The target was the ribonuclease VapC from Alphaproteobacteria, a member of a family of bacterial toxins that cut RNA. The sequence used here may be just one domain of it.

Target sequence: MILLDTDAVSNESKRVPDPNAAAWLASQVDGTLFLSVVTIDEIEYGIAKISKSGKEVAAQKLCAWRDGLVHRFSSRILPVTIEVSKRCGRLRAELGHGGYDILIAATAIEHGLVVATRNMKHFGPTGVSLVNPWT

The site lay mostly near its N-terminus: a helical stretch bearing V9, E12 and S13, a loop from K14 to D18, and a helix running through P19 to A26. Nearby sat L4, L33, and the helical residues W65, R72 and F73.

The binder was a 118-residue nanobody, numbered straight along its chain, with no antibody scheme applied.

Starting design: QVKLEESGGGLVQAGGSLRLSCAASGRTSGVDLMGWFRQTPGKERELVAAIYIREGVTHYADSVKGRFTISRDNAKSTVYLQMNSLKPEDTAVYYCAAFELAIRRAYWGPGTQVTVSS

Modelled complex:
Amino acid sequence: MILLDTDAVSNESKRVPDPNAAAWLASQVDGTLFLSVVTIDEIEYGIAKISKSGKEVAAQKLCAWRDGLVHRFSSRILPVTIEVSKRCGRLRAELGHGGYDILIAATAIEHGLVVATRNMKHFGPTGVSLVNPWT
Amino acid sequence: QVKLEESGGGLVQAGGSLRLSCAASGRTSGVDLMGWFRQTPGKERELVAAIYIREGVTHYADSVKGRFTISRDNAKSTVYLQMNSLKPEDTAVYYCAAFELAIRRAYWGPGTQVTVSS
């Protein structure tokens, strides 16, 4: 069971996705893939930035993609629960900094999931199990 | 459903060339990406070269850049891998693959052996 980080799932929204990550994702069974609500936050932030820069056509295409993503994953988009929040707080204290990657790692650890990411250095210190679709 | 047939593998001396072909048949209109992967015994399958069928954008592994060229025919149903300046480390089974990215479907050919002798 695999939790996709934002970069891993966002690869499918690119005009020319990275073929290693695209092939890896295409080979996975649908019911085995999960997202964090934190990924939805990050996608929305990216769409809003593109809209603010005046690129409305690009932003609308990403909105359509985001809506389809939310529909496809539905119940496999995991919330930030009290238990995830507690774990995230402990990890942030141990590591001396925080960010959305720590919330994603905490979510994966609480659910016993492997994180799919290219940012191995960001996630490695959290102790979460990792796979890199780009390799 | 998409079916893939590879051809062009074989034995060649180091420094030589081979051209692999992969013909796609069936319901190919949804295929976005085609490419070549290779596998040596004891190692995981690795991407060699890929082409986005409609855009024509290509991608190569660092180990083959400048030596291998991926291309497609006008009908976009066949992709080719021109392999030049072959090295013994290029020895592997080469698999053609096709991907329907929108529905997350992957199709694989049976593979063709490429052997590069020193």

Every structure and effect described here came from comparing computed models, and nothing was measured. At each step a script edited the incumbent, the leading design at that moment. The starting design had no reliable placement on the target.

## Step 1: R104F

Once R104F was in the binder's CDR3, predicted affinity was lower. A flexible cation had become an aromatic ring, but neither version settled on the target, so no contacts explained the drop.

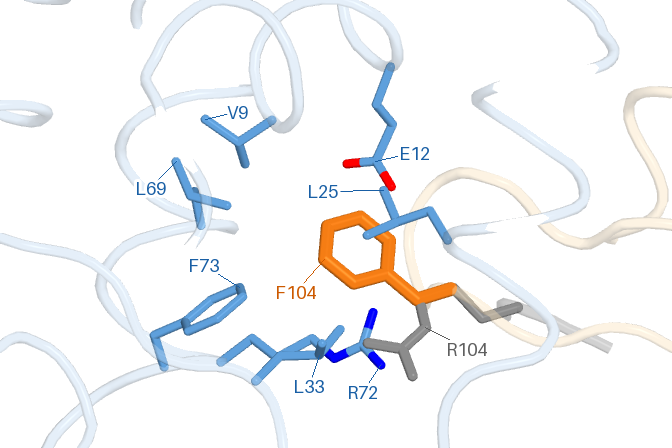
R104F near target V9, E12, L25 and F73, with the old side chain gray, the new one orange and target residues blue. Dashes in these pictures mark polar contacts in a single prediction; the text goes by what most predictions agree on, which may be fewer bonds.

## Step 2: A106M

Here's what A106M did: it lowered the modelled affinity. This CDR3 edit swapped a methyl group for a long, greasy side chain. The binding mode remained uncertain, and so did the cause.

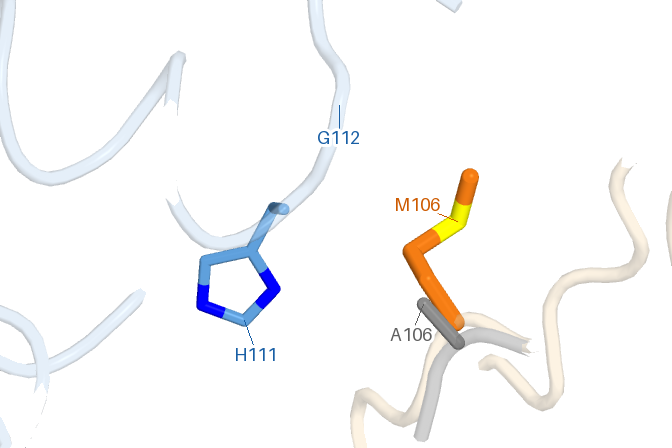
A106M near target H111 and G112, with the old binder laid onto the new pose.

## Step 3: R105L

Predicted affinity following R105L turned out lower. Replacing this CDR3 arginine with leucine removed a charge and added hydrophobic surface, but produced no dependable interface to interpret.

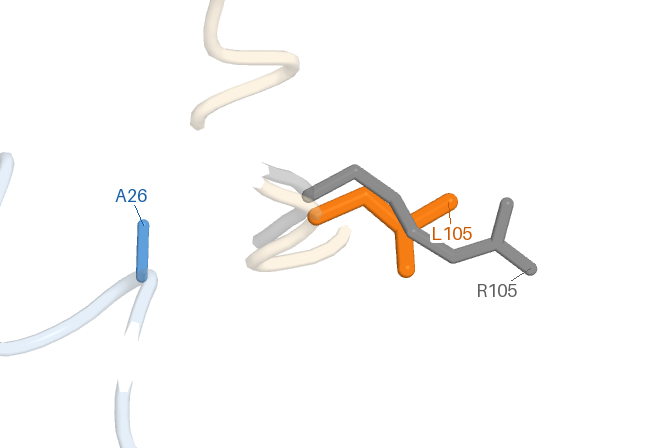
R105L beside target A26.

## Step 4: F99L

With F99L in CDR3, computed affinity was about the same. The binder did now take up a definite position, with L99 against target A22 and A23, whose methyl groups offered a low, nonpolar surface. That brought no clear gain, and the starting design stayed the incumbent.

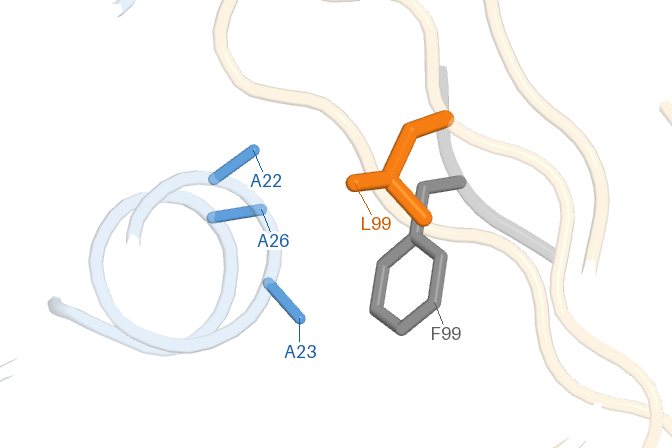
F99L beside target A22, A23 and A26.

## Step 5: L101E

The edit L101E lowered the predicted affinity. It put an acid in place of a hydrophobic CDR3 residue. With no trustworthy complex on either side of the edit, I couldn't tie the loss to any contact.

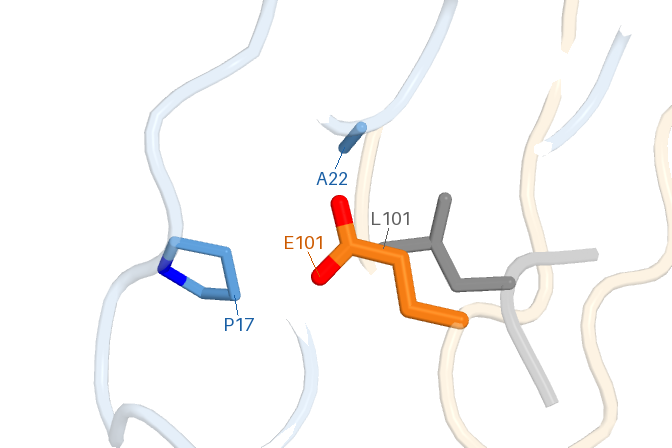
L101E near target P17 and A22.

## Step 6: A50L, Y52R, F99T, R105G

Modelled affinity following A50L and Y52R in CDR2, with F99T and R105G in CDR3, came out lower. Size, charge and backbone flexibility all changed together. The binder still found no settled position, and no single edit could be blamed.

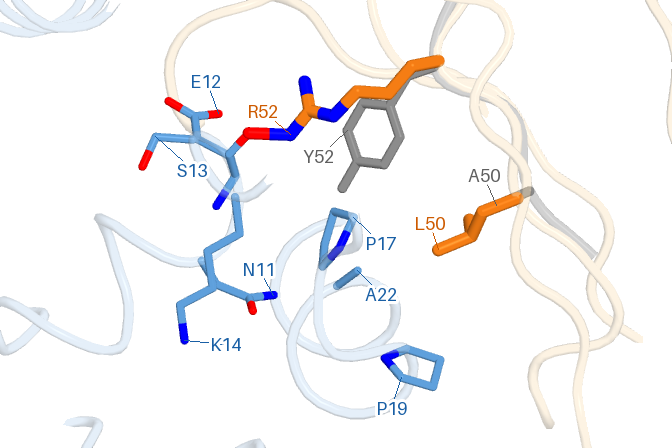
Y52R and A50L near target E12, K14, P17 and P19, with the old binder laid onto the new pose.

## Step 7: Y52V

Once Y52V was in CDR2, predicted affinity was far higher, and this design became the incumbent. Where the tyrosine version had never docked convincingly, V52 nestled against target V16 and P17. My inference was that a compact hydrophobic side chain fitted this loop better than a bulky ring.

There was now an interface to read. Binder L33 and H59 met target P19, V57 met V16, and E55 lay along R15. In CDR3, F99 covered target A22 and A23, while L101 reached E12, P17 and A22.

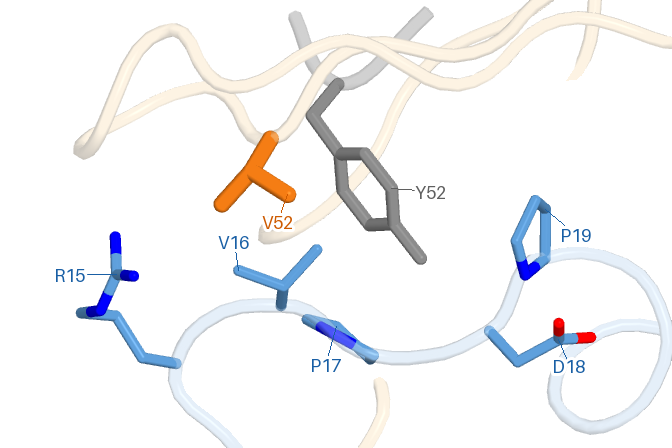
Y52V beside the target stretch from R15 to P19.

## Step 8: L33Y, V57Y, L101F, R105A

Here's what L33Y, V57Y, L101F and R105A did together: they sharply lowered the computed affinity. Binder L33 in CDR1, V57 in CDR2 and L101 in CDR3 had all rested on the target's V16 to P19 stretch, and each became aromatic. The docking was no longer reliable. Crowding was a plausible cause, though the edits couldn't be separated here.

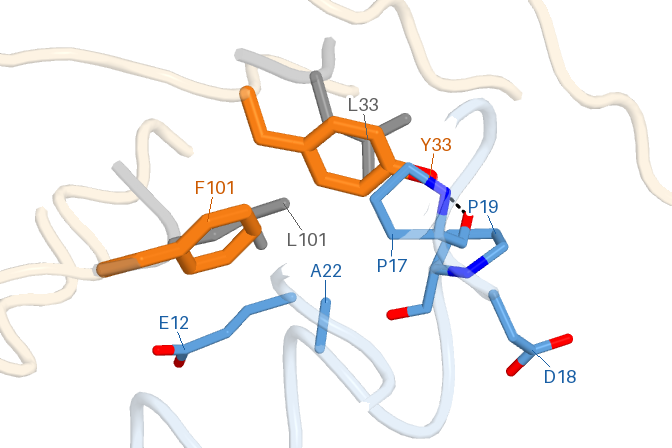
L101F and L33Y near target E12, P17, P19 and A22.

## Step 9: R105V

Predicted affinity following R105V was essentially unchanged. The CDR3 arginine had only grazed target A26, and valine did the same. This looked like a peripheral position where the charge contributed little. The incumbent kept R105.

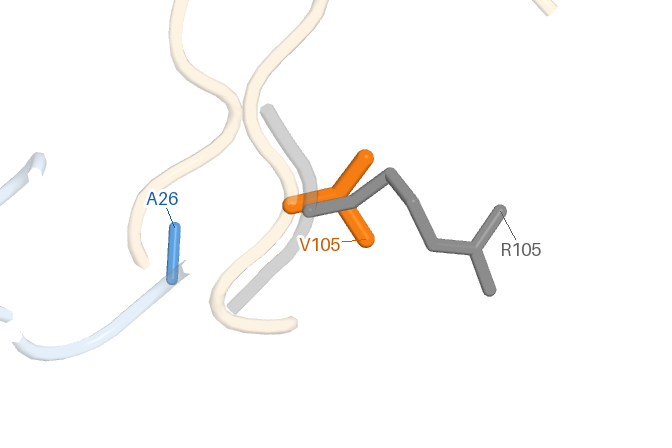
R105V beside target A26.

## Step 10: E55L, F99I

With E55L in CDR2 and F99I in CDR3, modelled affinity was lower. L55 still lay against target R15, I99 still covered A22 and A23, and binder L33 even added a contact with P17. So the contacts didn't explain the loss. Removing an acid beside an arginine may have mattered, as may trading a flat ring for a branched chain.

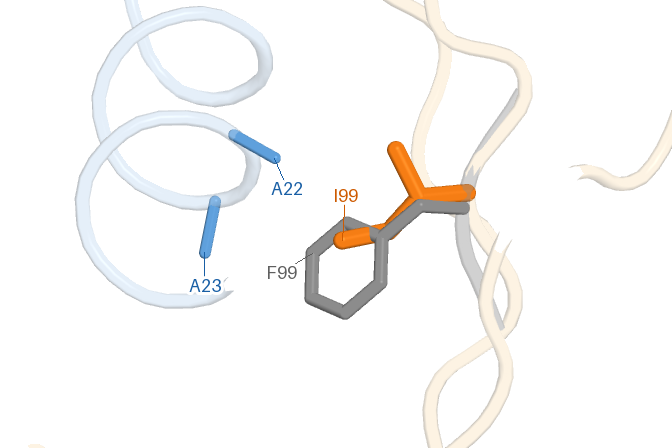
F99I beside target A22 and A23.

## Step 11: L101F

On its own, L101F greatly lowered the predicted affinity. Leucine had sat among target E12, P17 and A22, and with phenylalanine the binder lost its defined placement. The rigid ring was probably too large for that space. This edit alone could therefore have accounted for the fall in step 8.

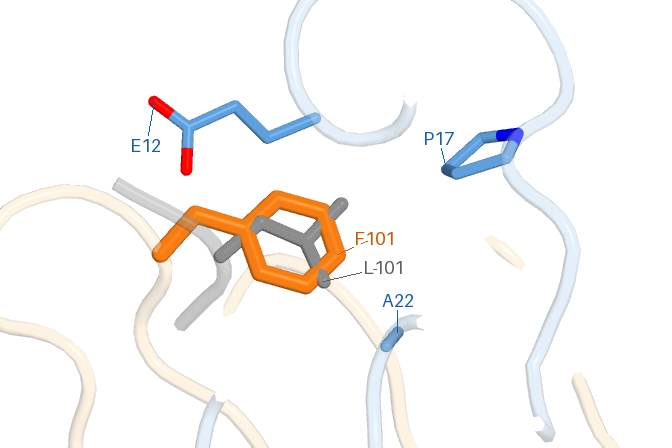
L101F among target E12, P17 and A22.

## Step 12: L33T, F99W, L101R, R105H

Computed affinity following L33T, F99W, L101R and R105H turned out far lower. The binder's leucine over target P19 became smaller and more polar, while the residues facing P17, A22 and A23 from CDR3 grew. No credible complex remained. Arginine at 101 fitted the idea of limited room, but was not tested alone.

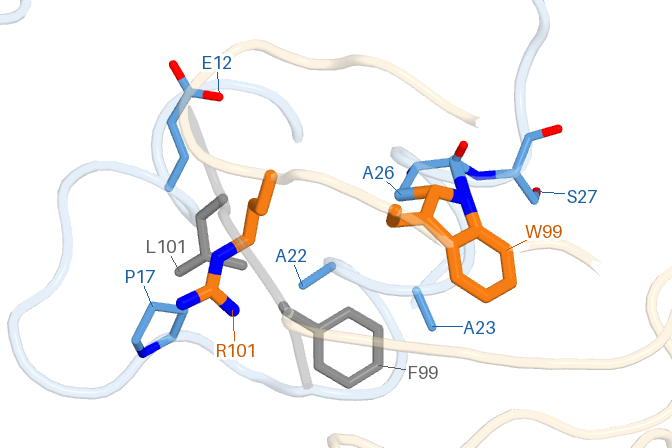
L101R and F99W near target E12, P17, A22 and A23.

## Step 13: E55M, H59N, F99L, R105N

Once E55M, H59N, F99L and R105N were in, predicted affinity was much lower. The old residues had touched target R15, P19, the A22 and A23 pair, and A26, respectively; the new design had no stable arrangement. F99L had been neutral in the starting design and position 105 had tolerated valine, so I suspected the CDR2 edits, without proof.

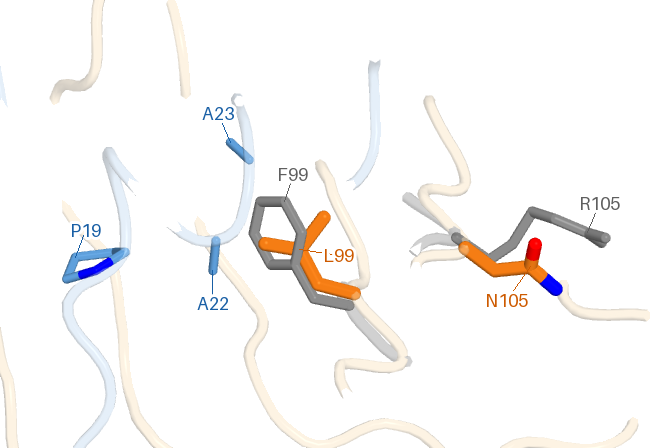
F99L and R105N near target P19, A22 and A23.

## Step 14: D32K, R104F

Here's what D32K in CDR1 and R104F in CDR3 did: they raised the modelled affinity, giving a new incumbent. R104 had formed a salt bridge with target D30, hydrogen-bonded to the backbone of L25 and Q28, and leaned on L25 and L33. F104 gave up the polar bonds and settled among target L4, L25, L33 and F73, a hydrophobic cluster well suited to a ring.

K32 just brushed target E12, whereas the aspartate had made no lasting contact. The backbone of binder I103 gained a hydrogen bond to target R72, and L101 left A22. R104F alone had lowered predicted affinity in step 1, so its value may have depended on V52, on K32, or on both.

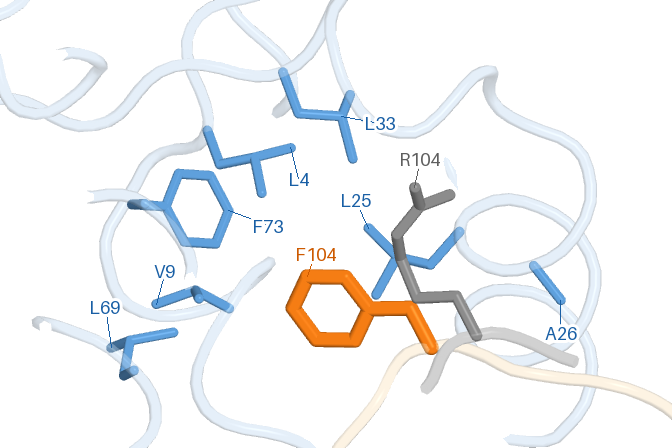
R104F among target L4, V9, L25, L33 and F73.

## Step 15: V31I

Predicted affinity following V31I was about the same. Neither side chain at this CDR1 position consistently reached the target. Binder L101 regained its contact with A22, to no evident benefit, and the incumbent stood.

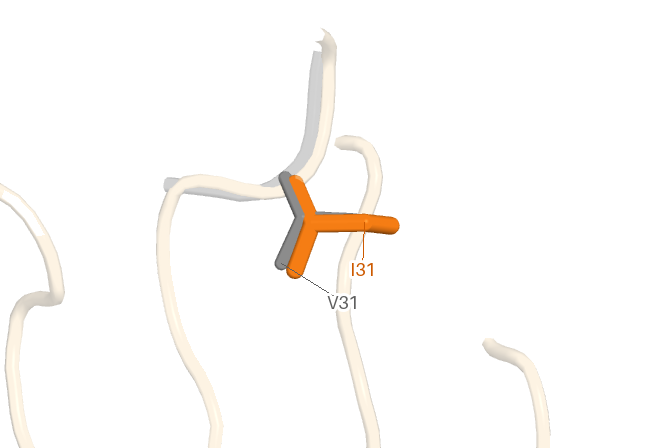
V31I, with no target residue close enough to be drawn.

## Step 16: F99P, L101M, I103S, A106T

With F99P, L101M, I103S and A106T all in CDR3, computed affinity was far lower. The incumbent's contacts from these positions, with target E12, P17, A22, A23, A26 and R72, gave way to an uncertain pose. Proline removed the ring over the alanines and could have distorted the backbone, but that remained a guess.

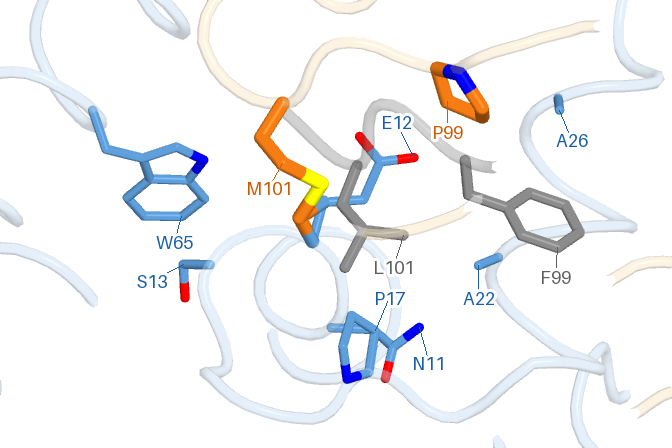
L101M and F99P near target E12, P17, A22 and A26.

## Step 17: V31I, L33M, A102Y, I103S

Together, V31I and L33M in CDR1 with A102Y and I103S in CDR3 raised the predicted affinity, and all were carried forward. I31 stayed clear of the target, and M33 kept the contact with P19. A102 had touched target E12 and hydrogen-bonded to it through its backbone; Y102 instead lay against W65, one aromatic against another.

The backbones of binder S103 and F104 took over the bonding to E12, and S103 kept the bond to R72. Binder K32 rested on P17 and V52 on V16, while L101 withdrew from its close contacts with E12 and P17. CDR3 seemed to have reseated itself, though no one edit could take the credit.

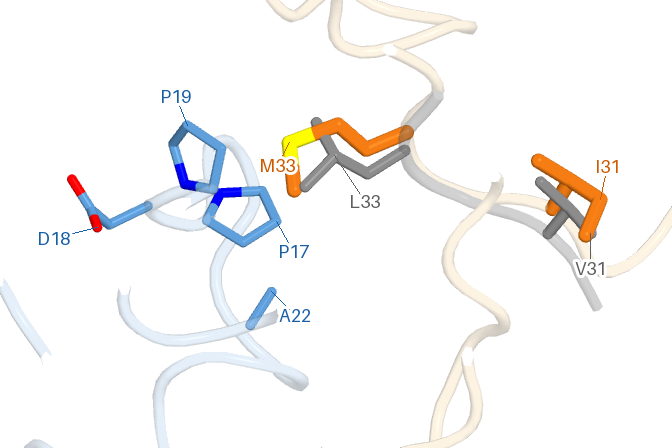
L33M and V31I, with target P17, D18, P19 and A22.

## Step 18: L101E

Modelled affinity following L101E turned out higher, and the edit was kept. Both leucine and glutamate only skimmed target E12, so the changes lay elsewhere. Binder K32 moved its hydrogen bond from the backbone of target K14 to that of R15. Y102 gained a backbone-to-backbone bond with E12 and a contact with S13, while S103 lost its bond to R72.

The same edit had lowered predicted affinity in step 5. By now, position 101 was scarcely in the interface, so I inferred that it could accept a charge and perhaps helped indirectly, by shifting the loops.

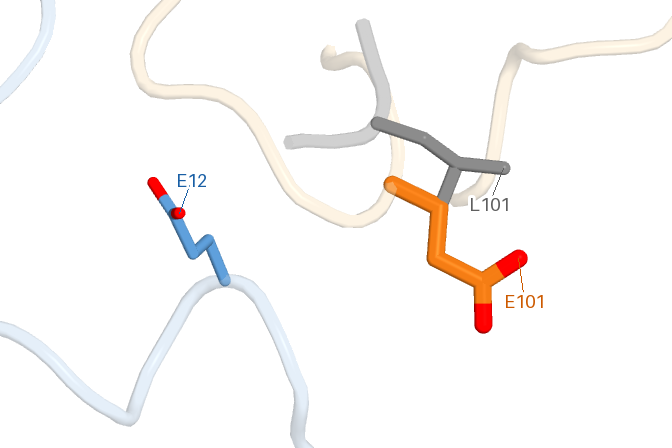
L101E beside target E12.

## What this target wanted

That last incumbent was the best design overall, with a confidently modelled interface and far higher predicted affinity than the start. It carried V31I, D32K, L33M, Y52V, L101E, A102Y, I103S and R104F.

Final design: QVKLEESGGGLVQAGGSLRLSCAASGRTSGIKMMGWFRQTPGKERELVAAIVIREGVTHYADSVKGRFTISRDNAKSTVYLQMNSLKPEDTAVYYCAAFEEYSFRAYWGPGTQVTVSS

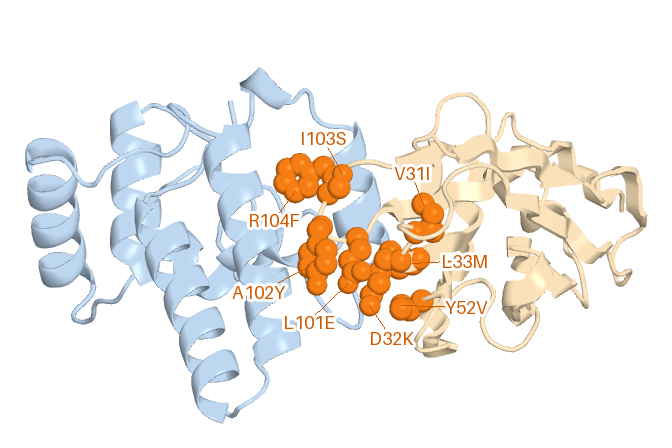
The final complex, with the target pale blue, the binder pale orange and side chains that differ from the start as orange spheres.

The predictions favored compact nonpolar contacts along the target's V16 to P19 stretch. Valine at binder 52 had the clearest single-edit support, and shared V16 with V57. Binder M33, A50, H59 and framework L47 surrounded P19. Beside them, K32 bonded to the backbone of target R15, and E55 formed a salt bridge with its side chain.

Aromatic rings were favored at particular places: F104 among target L4, V9, L25, L33 and F73, Y102 against W65, and F99 over A22 and A23, helped at A23 by framework F37. The binder backbone from 102 to 104 hydrogen-bonded to E12. Positions 31 and 105 appeared to contribute little directly.

The predictions argued against tyrosine at 52 and against a ring at 101 while that position faced P17 and A22. Less firmly, since these edits came in groups, they discouraged losing the acid at 55 or the phenylalanine at 99. Glutamate at 101 and phenylalanine at 104 were favored only in designs that already had a settled interface.